The surface this binder was modelled to cover was a long, mostly helical face of the target, with greasy patches set among many charged side chains. The target was FliJ, a flagellar protein from Alteromonadaceae, and FliJ proteins are known for their part in flagellar protein export. The sequence shown may be only one domain of it.

Target sequence: MEQRKEDKMASDFAKAQQDLQEHEMRQQALNEHKAQYMQDVMDRGRAGVDIQQMNRFQAFIGKLDQACSLQANKVTTARKVVDQRRALWLNQQRKRKAIEALIDKQKQAMQLAEQRAEQKMFDEFAMQQFVRKQLT

Binder sequence at the start, 81 residues: PTIEELEKEVEKSKKKIKHFKKKLAEYKKKAEDLKNAPDAGSPDGARKLDRTEFYIQLSIIQIDYWIRKVIFLKKEIKELS

In silico complex, binder last:
Amino acid sequence: MEQRKEDKMASDFAKAQQDLQEHEMRQQALNEHKAQYMQDVMDRGRAGVDIQQMNRFQAFIGKLDQACSLQANKVTTARKVVDQRRALWLNQQRKRKAIEALIDKQKQAMQLAEQRAEQKMFDEFAMQQFVRKQLT
Amino acid sequence: PTIEELEKEVEKSKKKIKHFKKKLAEYKKKAEDLKNAPDAGSPDGARKLDRTEFYIQLSIIQIDYWIRKVIFLKKEIKELS
């Protein structure tokens, strides 16, 4: 039961990590496209383009900035999910280990009680044999 | 840059516009197929649709950029001619 819960949470954590990686790759792609387009604008601006052309490029860069910002928010959200899934998995792992330690402790206590009961039975048997020999 | 070099950049840019318009159409079709798929609404279906919608957005951005570049290049050619 507890091992199955831990395994599921480990799987959920792994899936969250994959989702984060995909969103990070999308963010990188957008940032690279933005950098390329900004370089093109700078190159054309040095050639003395008129203000209307520069405004059109700036409007485009604004659209790209908004796309980058939205993707950055998706990365932030995906990172929070990874953190949550990691915490759930580690918490379940601690719970499983604590239960296992308690079971081991109970098993050791039962083994000791059996040993003490066996020793007590041997002591009583030896006493009965001693008493029996004294009556003859 | 020469007029000939600028005209080559215009043709390259027009090819990019055509390429991304084709990609946009393909992604829009894929998005519609995913909305009607048996696993639509499942976590996996939602993930596939989200990825496709990102590439639609990226294709639109690319088309917009290359169109603006064609307009700029043609104005530069006119000023040199």
């Amino acid at each position: 039961m507890e091992q199955r819960k831990e395994d599921k949470m480990a799987s959920d954590f792994a899936k969250a990590q994959q989702d984060l990686q995909e969103h990070e790759m999308r963010q990188q792609a957008l940032n690279e496209h933005k950098a390329q387009y900004m370089q093109d604008v700078m190159d054309r601006g040095r050639a003395g383009v008129d203000i209307q052309q520069m405004n059109r490029f700036q409007a485009f860069i604004g659209k790209l900035d908004q796309a980058c910002s939205l993707q950055a928010n998706k990365v932030t959200t995906a990172r929070k999910v990874v953190d949550q899934r990691r915490a759930l998995w580690l918490n379940q792992q601690r719970k499983r280990k604590a239960i296992e330690a308690l079971i081991d402790k109970q098993k050791q206590a039962m083994q000791l009680a059996e040993q003490r009961a066996e020793q007590k039975m041997f002591d009583e048997f030896a006493m009965q044999q001693f008493v029996r020999k004294q009556l003859t | 840059p020469t007029i000939e070099e600028l005209e080559k950049e215009v043709e390259k840019s027009k090819k990019k516009i055509k390429h991304f318009k084709k990609k946009l159409a393909e992604y829009k079709k894929k998005a519609e197929d995913l909305k009607n798929a048996p696993d639509a609404g499942s976590p996996d279906g939602a993930r596939k649709l989200d990825r496709t919608e990102f590439y639609i957005q990226l294709s639109i951005i690319q088309i917009d950029y290359w169109i603006r570049k064609v307009i700029f290049l043609k104005k530069e050619i006119k000023e040199l001619s």

Nothing here was measured at the bench; the structures, and every statement about how binding changed, came from computation.

On the target, the covered helical stretches ran from D19 to R44 and from Q53 to K74, with D50 in a loop between them. The nonpolar part included A29, L30, F57, F60, L64 and A67. Around it lay acids such as E22 and D40, and bases such as R26, R44, R56 and K74. The binder met this face with its second helix. There, binder F54 lay against target R26 and L30, binder I61 against F60 and L64, and binder D50 paired with R26 and K74. Each candidate below was compared with the parent sequence, meaning the best design up to that point.

## Candidate 1: Q57M and F72W

Both substitutions were in the binder's second helix. Q57 only grazed target A67, while F72 packed against R44, V49, Q53 and F57. By the model, this candidate was about as likely to bind as its parent, which stayed in place. M57 now rested on A67, and W72 kept R44, Q53 and F57 but lost V49. One aromatic had replaced another, which may be why so little changed.

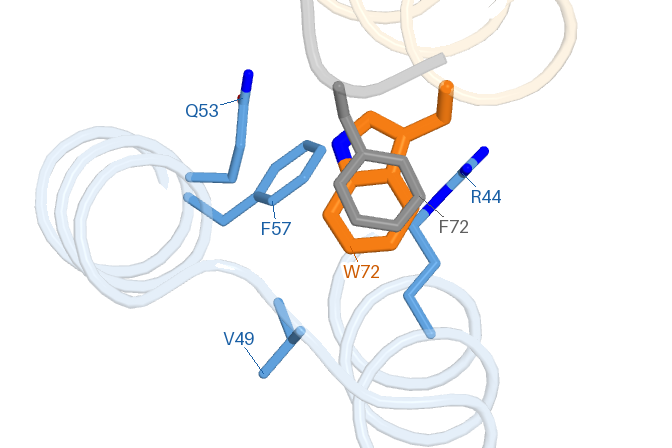
Binder F72W, with the old side chain in gray, the new one in orange and target residues R44, V49, Q53 and F57 in blue. Dashes in these pictures mark polar contacts in a single prediction; the description keeps to bonds found in a majority of the models.

## Candidate 2: F54E and F72Q

F54 sat against target R26 and L30, and F72 covered R44, V49, Q53 and F57. The pair of substitutions made two aromatic positions polar. The candidate was predicted to be very harmful to binding, and the parent sequence was kept. The model could not place this variant with confidence, so there were no new contacts to read. The likely reason is the loss of nonpolar surface, though the pair cannot show which position mattered more.

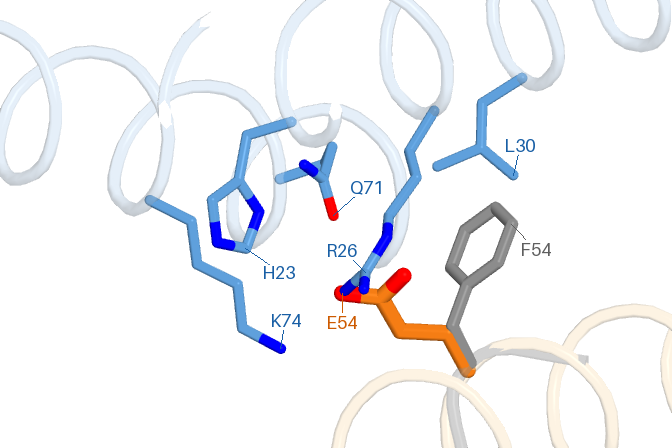
Binder F54E, laid onto the earlier design's pose, near target residues H23, R26, L30, Q71 and K74.

## Candidate 3: D64E and R68H

D64 packed on target F60 and formed a salt bridge with K63. R68 also packed on F60 and hydrogen-bonded to the backbone of R56, but its positive charge lay close to that of K63. This candidate was more likely to bind, by the model, and both substitutions were carried forward. E64 kept the contacts of D64. H68 packed on R56 and F60 and hydrogen-bonded to Y37, while binder Q62 lost its own bond to Y37. Easing the like-charge contact with K63 may have helped, but the two changes were not separated.

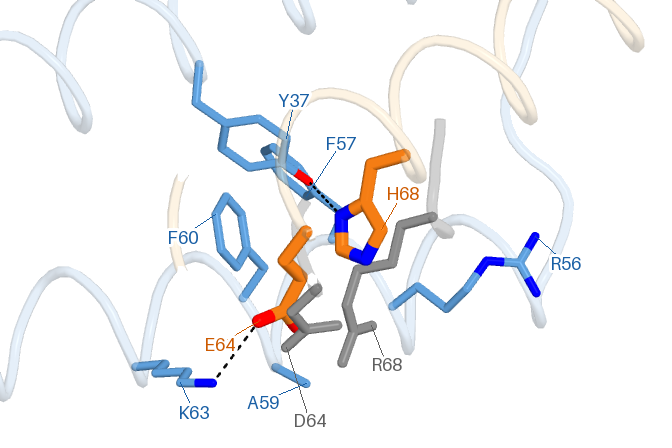
Binder R68H and D64E beside target residues Y37, R56, F57, A59, F60 and K63.

## Candidate 4: E9Y and Y65K

E9, in the binder's first helix, made only marginal contact with target R44. Y65 was far busier: it packed on Q36, Y37, D40 and F60 and hydrogen-bonded to D40. The expected affinity was essentially unchanged, so the parent sequence stayed. Y9 held no steady contact, and K65 kept only Y37. Binder Q62 also lost a hydrogen bond to H33, while H68 gained packing on Y37. The contacts alone do not explain why so much loss appeared to cost so little.

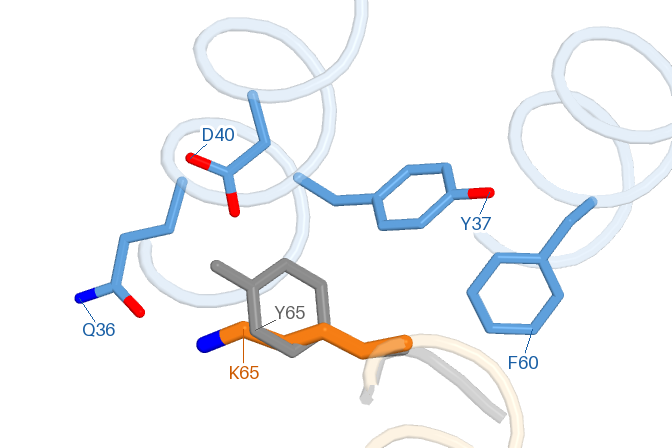
Binder Y65K near target residues Q36, Y37, D40 and F60.

## Candidate 5: I61L and E64T

I61 packed on target F60 and L64. E64 packed on F60 and held the salt bridge with K63. The combination was expected to enhance affinity, and both substitutions joined the parent sequence. L61 touched the same two residues as before, and T64 still packed on F60 but gave up K63. A leucine suits a nonpolar pocket as an isoleucine does, but the contacts do not account for the gain.

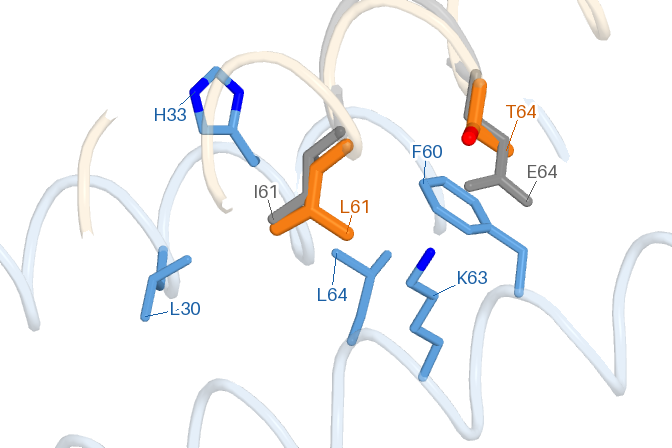
Binder I61L and E64T near target residues L30, H33, F60, K63 and L64.

## Candidate 6: T64W and K69E

T64 packed on target F60, and K69 lay at the edge of R44. With both replaced, the candidate was much less likely to bind, by the model, and neither substitution was kept. W64 still packed on F60. E69 formed a salt bridge with R44 but brought its negative charge close to D40, and binder H68 lost both its bond to Y37 and its packing on F60. The bulk of tryptophan or the repulsion at D40 could be to blame; the pair does not say which.

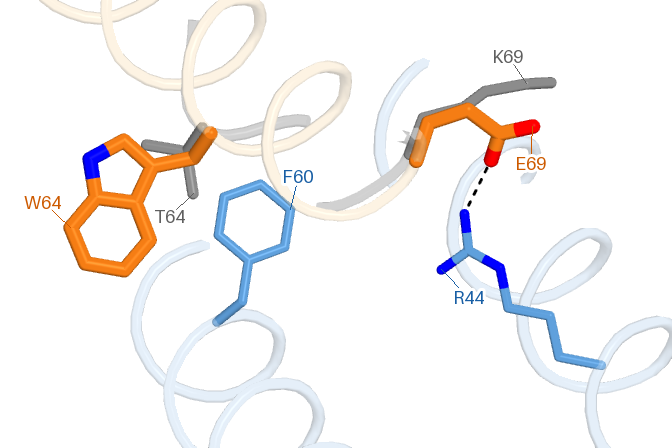
Binder T64W and K69E near target residues R44 and F60.

## Candidate 7: R47M and L58I

R47 formed a salt bridge with target D19, while L58 only skimmed L30 and H33. This candidate was expected to hurt binding, and the parent sequence held. M47 was left with a marginal contact to D19. I58 packed more fully on L30 and H33, and binder I71 lost its packing on R56. Losing a charge pair at D19 is a plausible cause, since methionine cannot replace it.

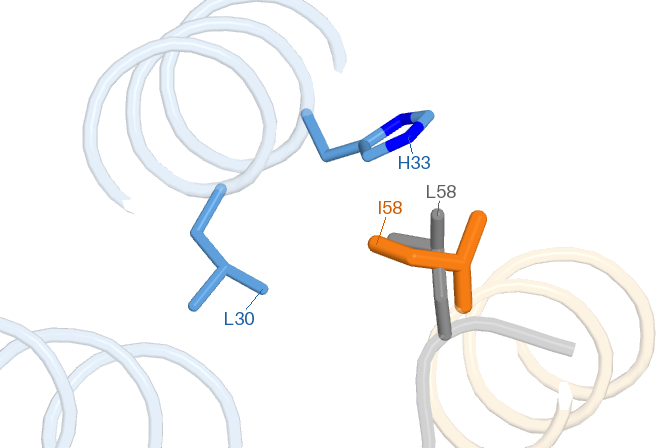
Binder L58I near target residues L30 and H33.

## Candidate 8: L58F and F72E

The parent's L58 made slight contact with target L30 and H33, and its F72 now packed on R44 alone. Together the substitutions were predicted to be helpful, and both were carried forward. F58 packed on A29 and L30. E72 formed salt bridges with R44 and R56, hydrogen-bonded to Q53 and packed on R44 and F57. Elsewhere, binder E79 gained a salt bridge with R44, and the backbone of L61 gained a hydrogen bond to H33. An acid between two arginines is a sensible match, though F58 may share the credit.

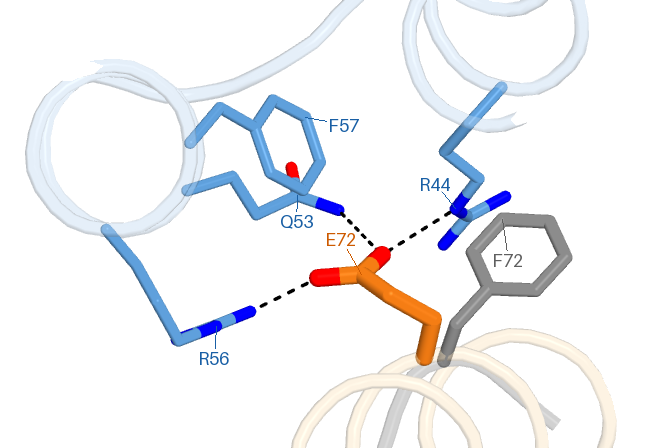
Binder F72E near target residues R44, Q53, R56 and F57.

## Candidate 9: E72M and K75E

E72 held the salt bridges to target R44 and R56 and the hydrogen bond to Q53. K75 paired with D50 and packed on Q53. The double change was predicted to be harmless, no better and no worse, so the parent sequence remained. M72 packed on Y37 and F57, while E75 took over the salt bridges to R44 and R56 and the bond to Q53. The acid had in effect moved along the helix, which may be why little was lost.

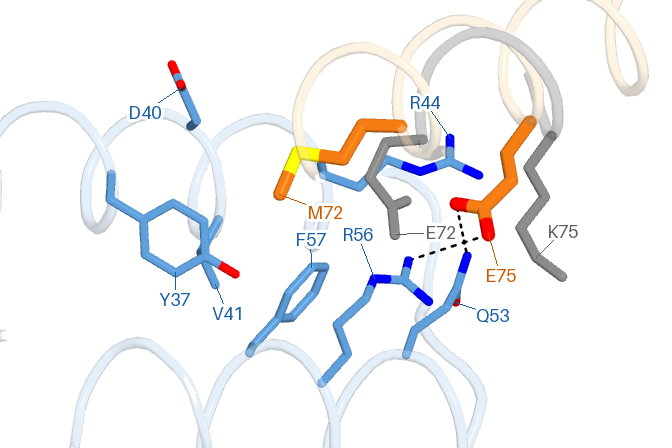
Binder E72M and K75E near target residues Y37, D40, V41, R44, Q53, R56 and F57.

## Candidate 10: R51Q and Q62E

R51 formed a salt bridge with target E22 and packed on E22 and R26, although its charge lay close to that of R26. Q62 lightly touched H33. The model made this candidate far less likely to bind, and the parent sequence was retained. Q51 packed only on R26, and E62 touched H33 as lightly as before. Binder E72 also lost its salt bridge with R44. The missing charge pair at E22 is one likely cause, but the effect of E62 was not isolated.

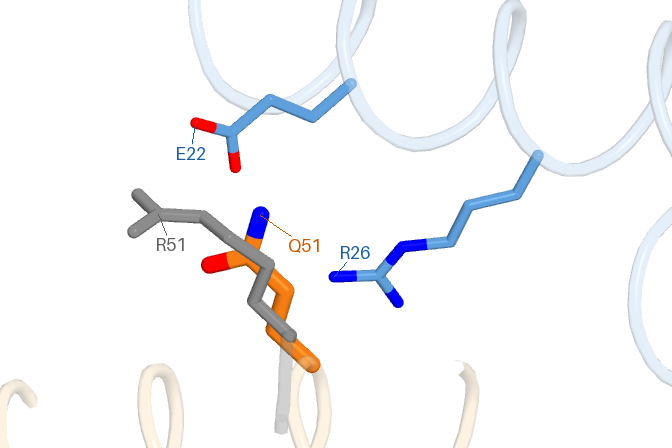
Binder R51Q near target residues E22 and R26.

## Candidate 11: F58M and L61S

F58 packed on target A29 and L30. L61 packed on F60 and L64, and its backbone hydrogen-bonded to H33. Changing both was expected to reduce affinity sharply, and neither change was adopted. M58 kept A29 and L30 and added H33. S61 bonded to H33 but lost L64, and binder H68 lost its contacts with Y37 and F60. The small, polar serine probably suited the F60 and L64 patch poorly.

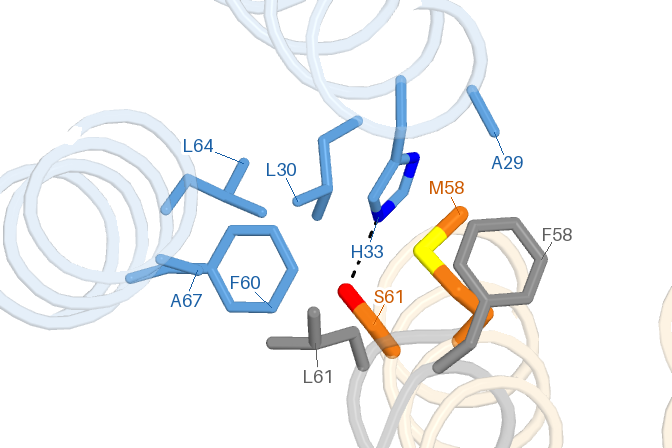
Binder L61S and F58M near target residues A29, L30, H33, F60, L64 and A67.

## Candidate 12: F54R and K75L

F54 still rested on target R26 and L30, and K75 still paired with D50 and packed on Q53. This candidate was predicted to be severely harmful, and the parent sequence did not change. Once more the model gave no pose it could trust, so the new contacts stayed unknown. A positive charge facing R26 would be a poor trade for an aromatic ring, although K75L may have contributed.

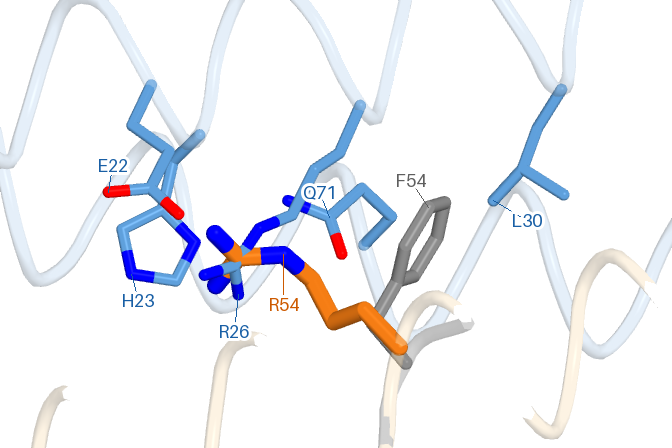
Binder F54R, laid onto the earlier design's pose, near target residues E22, H23, R26, L30 and Q71.

## Candidate 13: D50E and E72M

Binder D50 formed salt bridges with target R26 and K74, and E72 held R44, R56 and Q53. The candidate was less likely to bind, by the model, and the parent sequence stayed. E50 kept both of its salt bridges. M72 packed on R44 and F57 but lost every polar contact, and binder E79 lost its salt bridge with R44. In candidate 9 the same E72M came with a new acid at 75; here nothing replaced the lost charge, which may explain the difference.

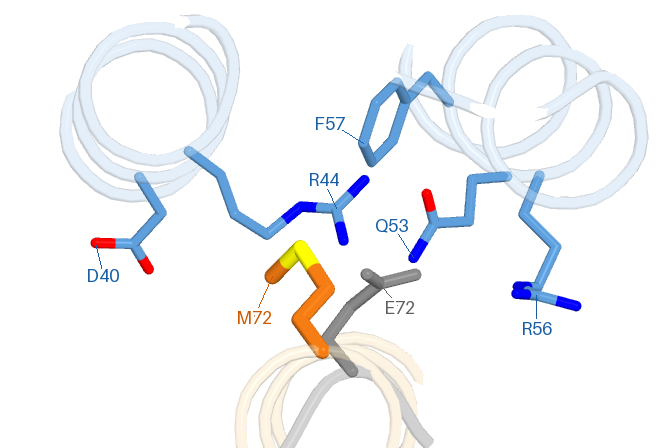
Binder E72M near target residues D40, R44, Q53, R56 and F57.

## Candidate 14: E53T and F58L

E53 had no steady contact with the target, and F58 packed on A29 and L30. Little or no effect on affinity was expected, and the parent sequence was left alone. T53 was equally idle. L58 slipped back to light contact with L30 and H33, and the backbone bond from binder L61 to H33 was lost, while Q62 gained one to H33. Leucine is also nonpolar, which may be why the site tolerated it.

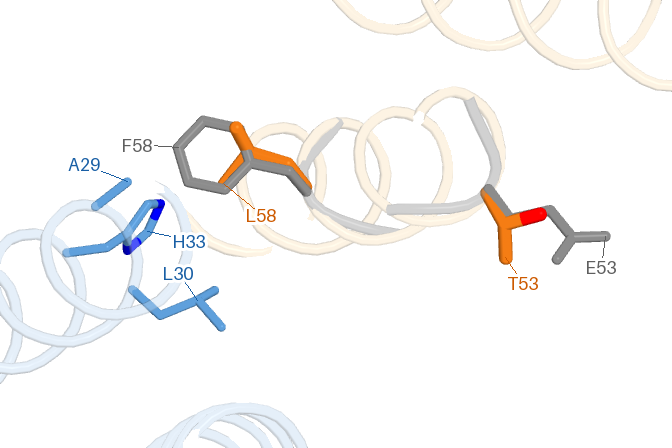
Binder F58L and E53T near target residues A29, L30 and H33.

## Candidate 15: E72W and E76D

E72 bridged target R44 and R56 and bonded to Q53, while E76 was only marginally in contact with R44. By the model, the chance of binding barely moved, and the parent sequence was kept. W72 packed on Y37, D40 and F57. D76 formed a salt bridge with R44, as binder E79 lost its own. Aromatic packing, along with the replaced charge pair, may have offset what E72 had supplied.

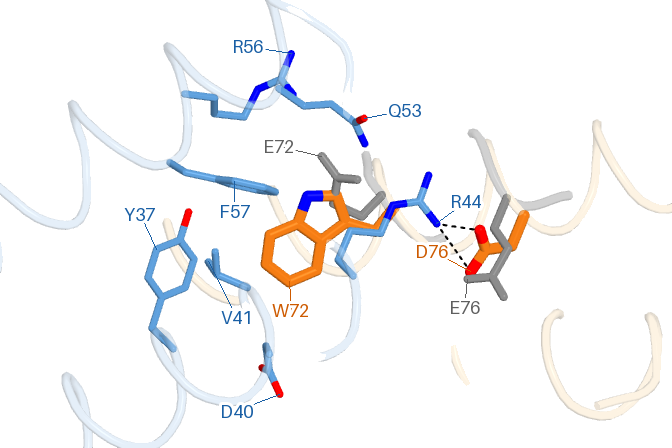
Binder E72W and E76D near target residues Y37, D40, V41, R44, Q53, R56 and F57.

## Candidate 16: L61H and E72D

L61 packed on target F60 and L64, with its backbone bonded to H33, and E72 held R44, R56 and Q53. This pair was expected to hurt, and the parent sequence stood. The binder settled in a different pose, with H61 on M42 and D72 without steady contact. A more polar residue at 61 may have weakened the hold on the nonpolar patch, but the shifted pose blurs any residue-by-residue reading.

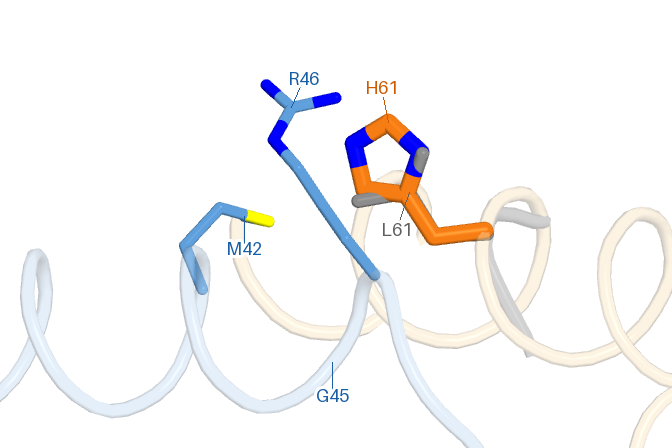
Binder L61H in its new pose, with the old binder laid over it, near target residues M42, G45 and R46.

## Candidate 17: Q62D and E72T

Q62 lightly touched target H33, and E72 made its usual contacts with R44, R56, Q53 and F57. Binding was predicted to suffer badly, and neither substitution went forward. D62 hydrogen-bonded to H33. T72 kept its bond to Q53 and its packing on R44 but lost both salt bridges, and binder H68 came off F60. Threonine has neither the charge nor the bulk of the residues tolerated at 72, a likely part of the loss.

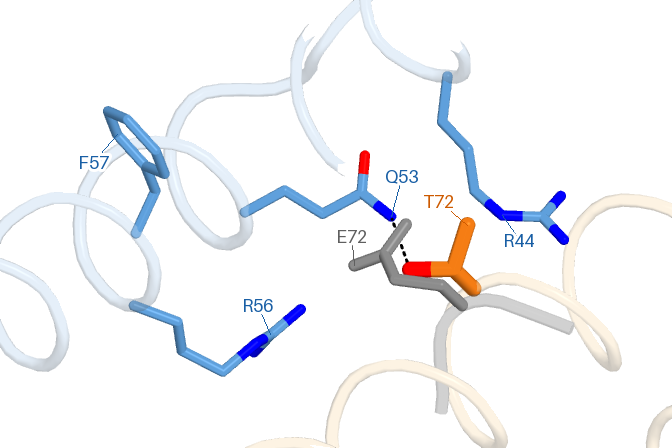
Binder E72T near target residues R44, Q53, R56 and F57.

## Candidate 18: Q62N and K75Y

Q62 was in light contact with target H33, and K75 paired with D50 and packed on Q53. The two substitutions were predicted to be harmless, and the parent sequence carried on unchanged. N62 touched H33 much as Q62 had. Y75 swapped the salt bridge for a hydrogen bond to D50 and still packed on Q53. Keeping a polar link to D50 may have been enough.

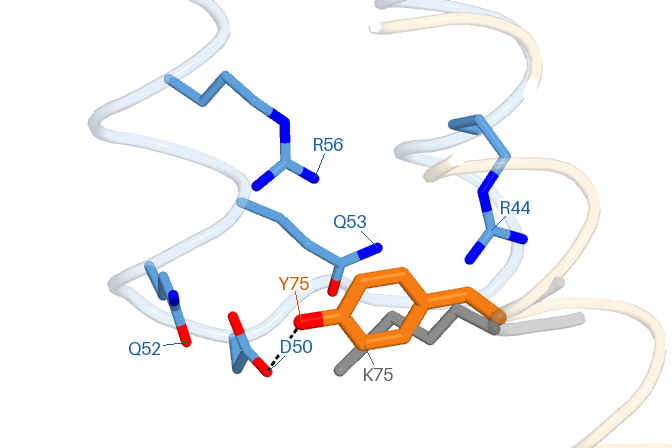
Binder K75Y near target residues R44, D50, Q52, Q53 and R56.

## Candidate 19: Q57M and E72W

Q57 had no steady contact in this parent, and E72 held target R44, R56 and Q53. No real shift in affinity was expected, so the parent sequence was not replaced. M57 packed on L30 and A67, and W72 on R44 and F57, while binder E79 lost its salt bridge with R44. As before, the added aromatic packing may have balanced the lost charge pairs.

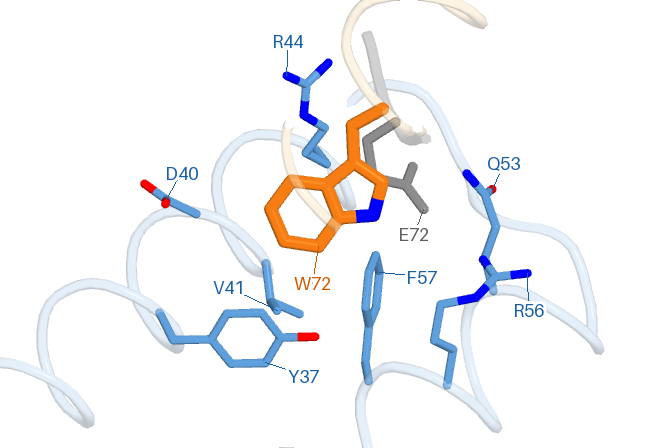
Binder E72W near target residues Y37, D40, V41, R44, Q53, R56 and F57.

## What this target wanted

The best design overall was the parent sequence left by candidate 8. It carried L58F, I61L, D64T (by way of glutamate), R68H and F72E, and it was predicted to be far more likely to bind than the starting design.

Final binder sequence: PTIEELEKEVEKSKKKIKHFKKKLAEYKKKAEDLKNAPDAGSPDGARKLDRTEFYIQFSILQITYWIHKVIELKKEIKELS

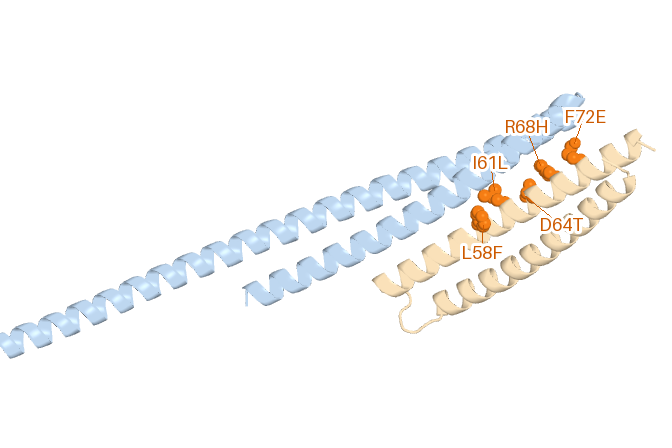
The whole final complex, with the target in pale blue, the binder in pale orange and the side chains that differ from the start as orange spheres.

The predictions favored a nonpolar stripe along the binder's second helix. Position 54 faced target R26 and L30 and appeared to need its aromatic ring: both charged replacements did very badly, though each had a partner. Position 61, over F60 and L64, favored leucine, and the serine and histidine variants both lost ground. Position 58, near A29 and L30, accepted phenylalanine or leucine.

Around that stripe, charges had to match. Acids at 50 suited target R26 and K74, and basic residues at 47 and 51 suited D19 and E22, although the losses there came in pairs. Position 72 took either glutamate, facing R44 and R56, or a large aromatic; methionine did well only when an acid arrived at 75. Small or short polar residues at 72 appeared only in candidates that fell. Position 75 did best with a side chain that could make polar contacts with D50 or Q53.

Some lessons stayed open. An acid at 62 featured in two large losses, yet asparagine was tolerated. Tryptophan at 64 and glutamate at 69 failed together, so neither can be blamed alone. Position 57 accepted methionine without a clear gain. For a next design, the predictions favored keeping the greasy stripe, pairing each charge with its opposite, and testing the unresolved substitutions one at a time.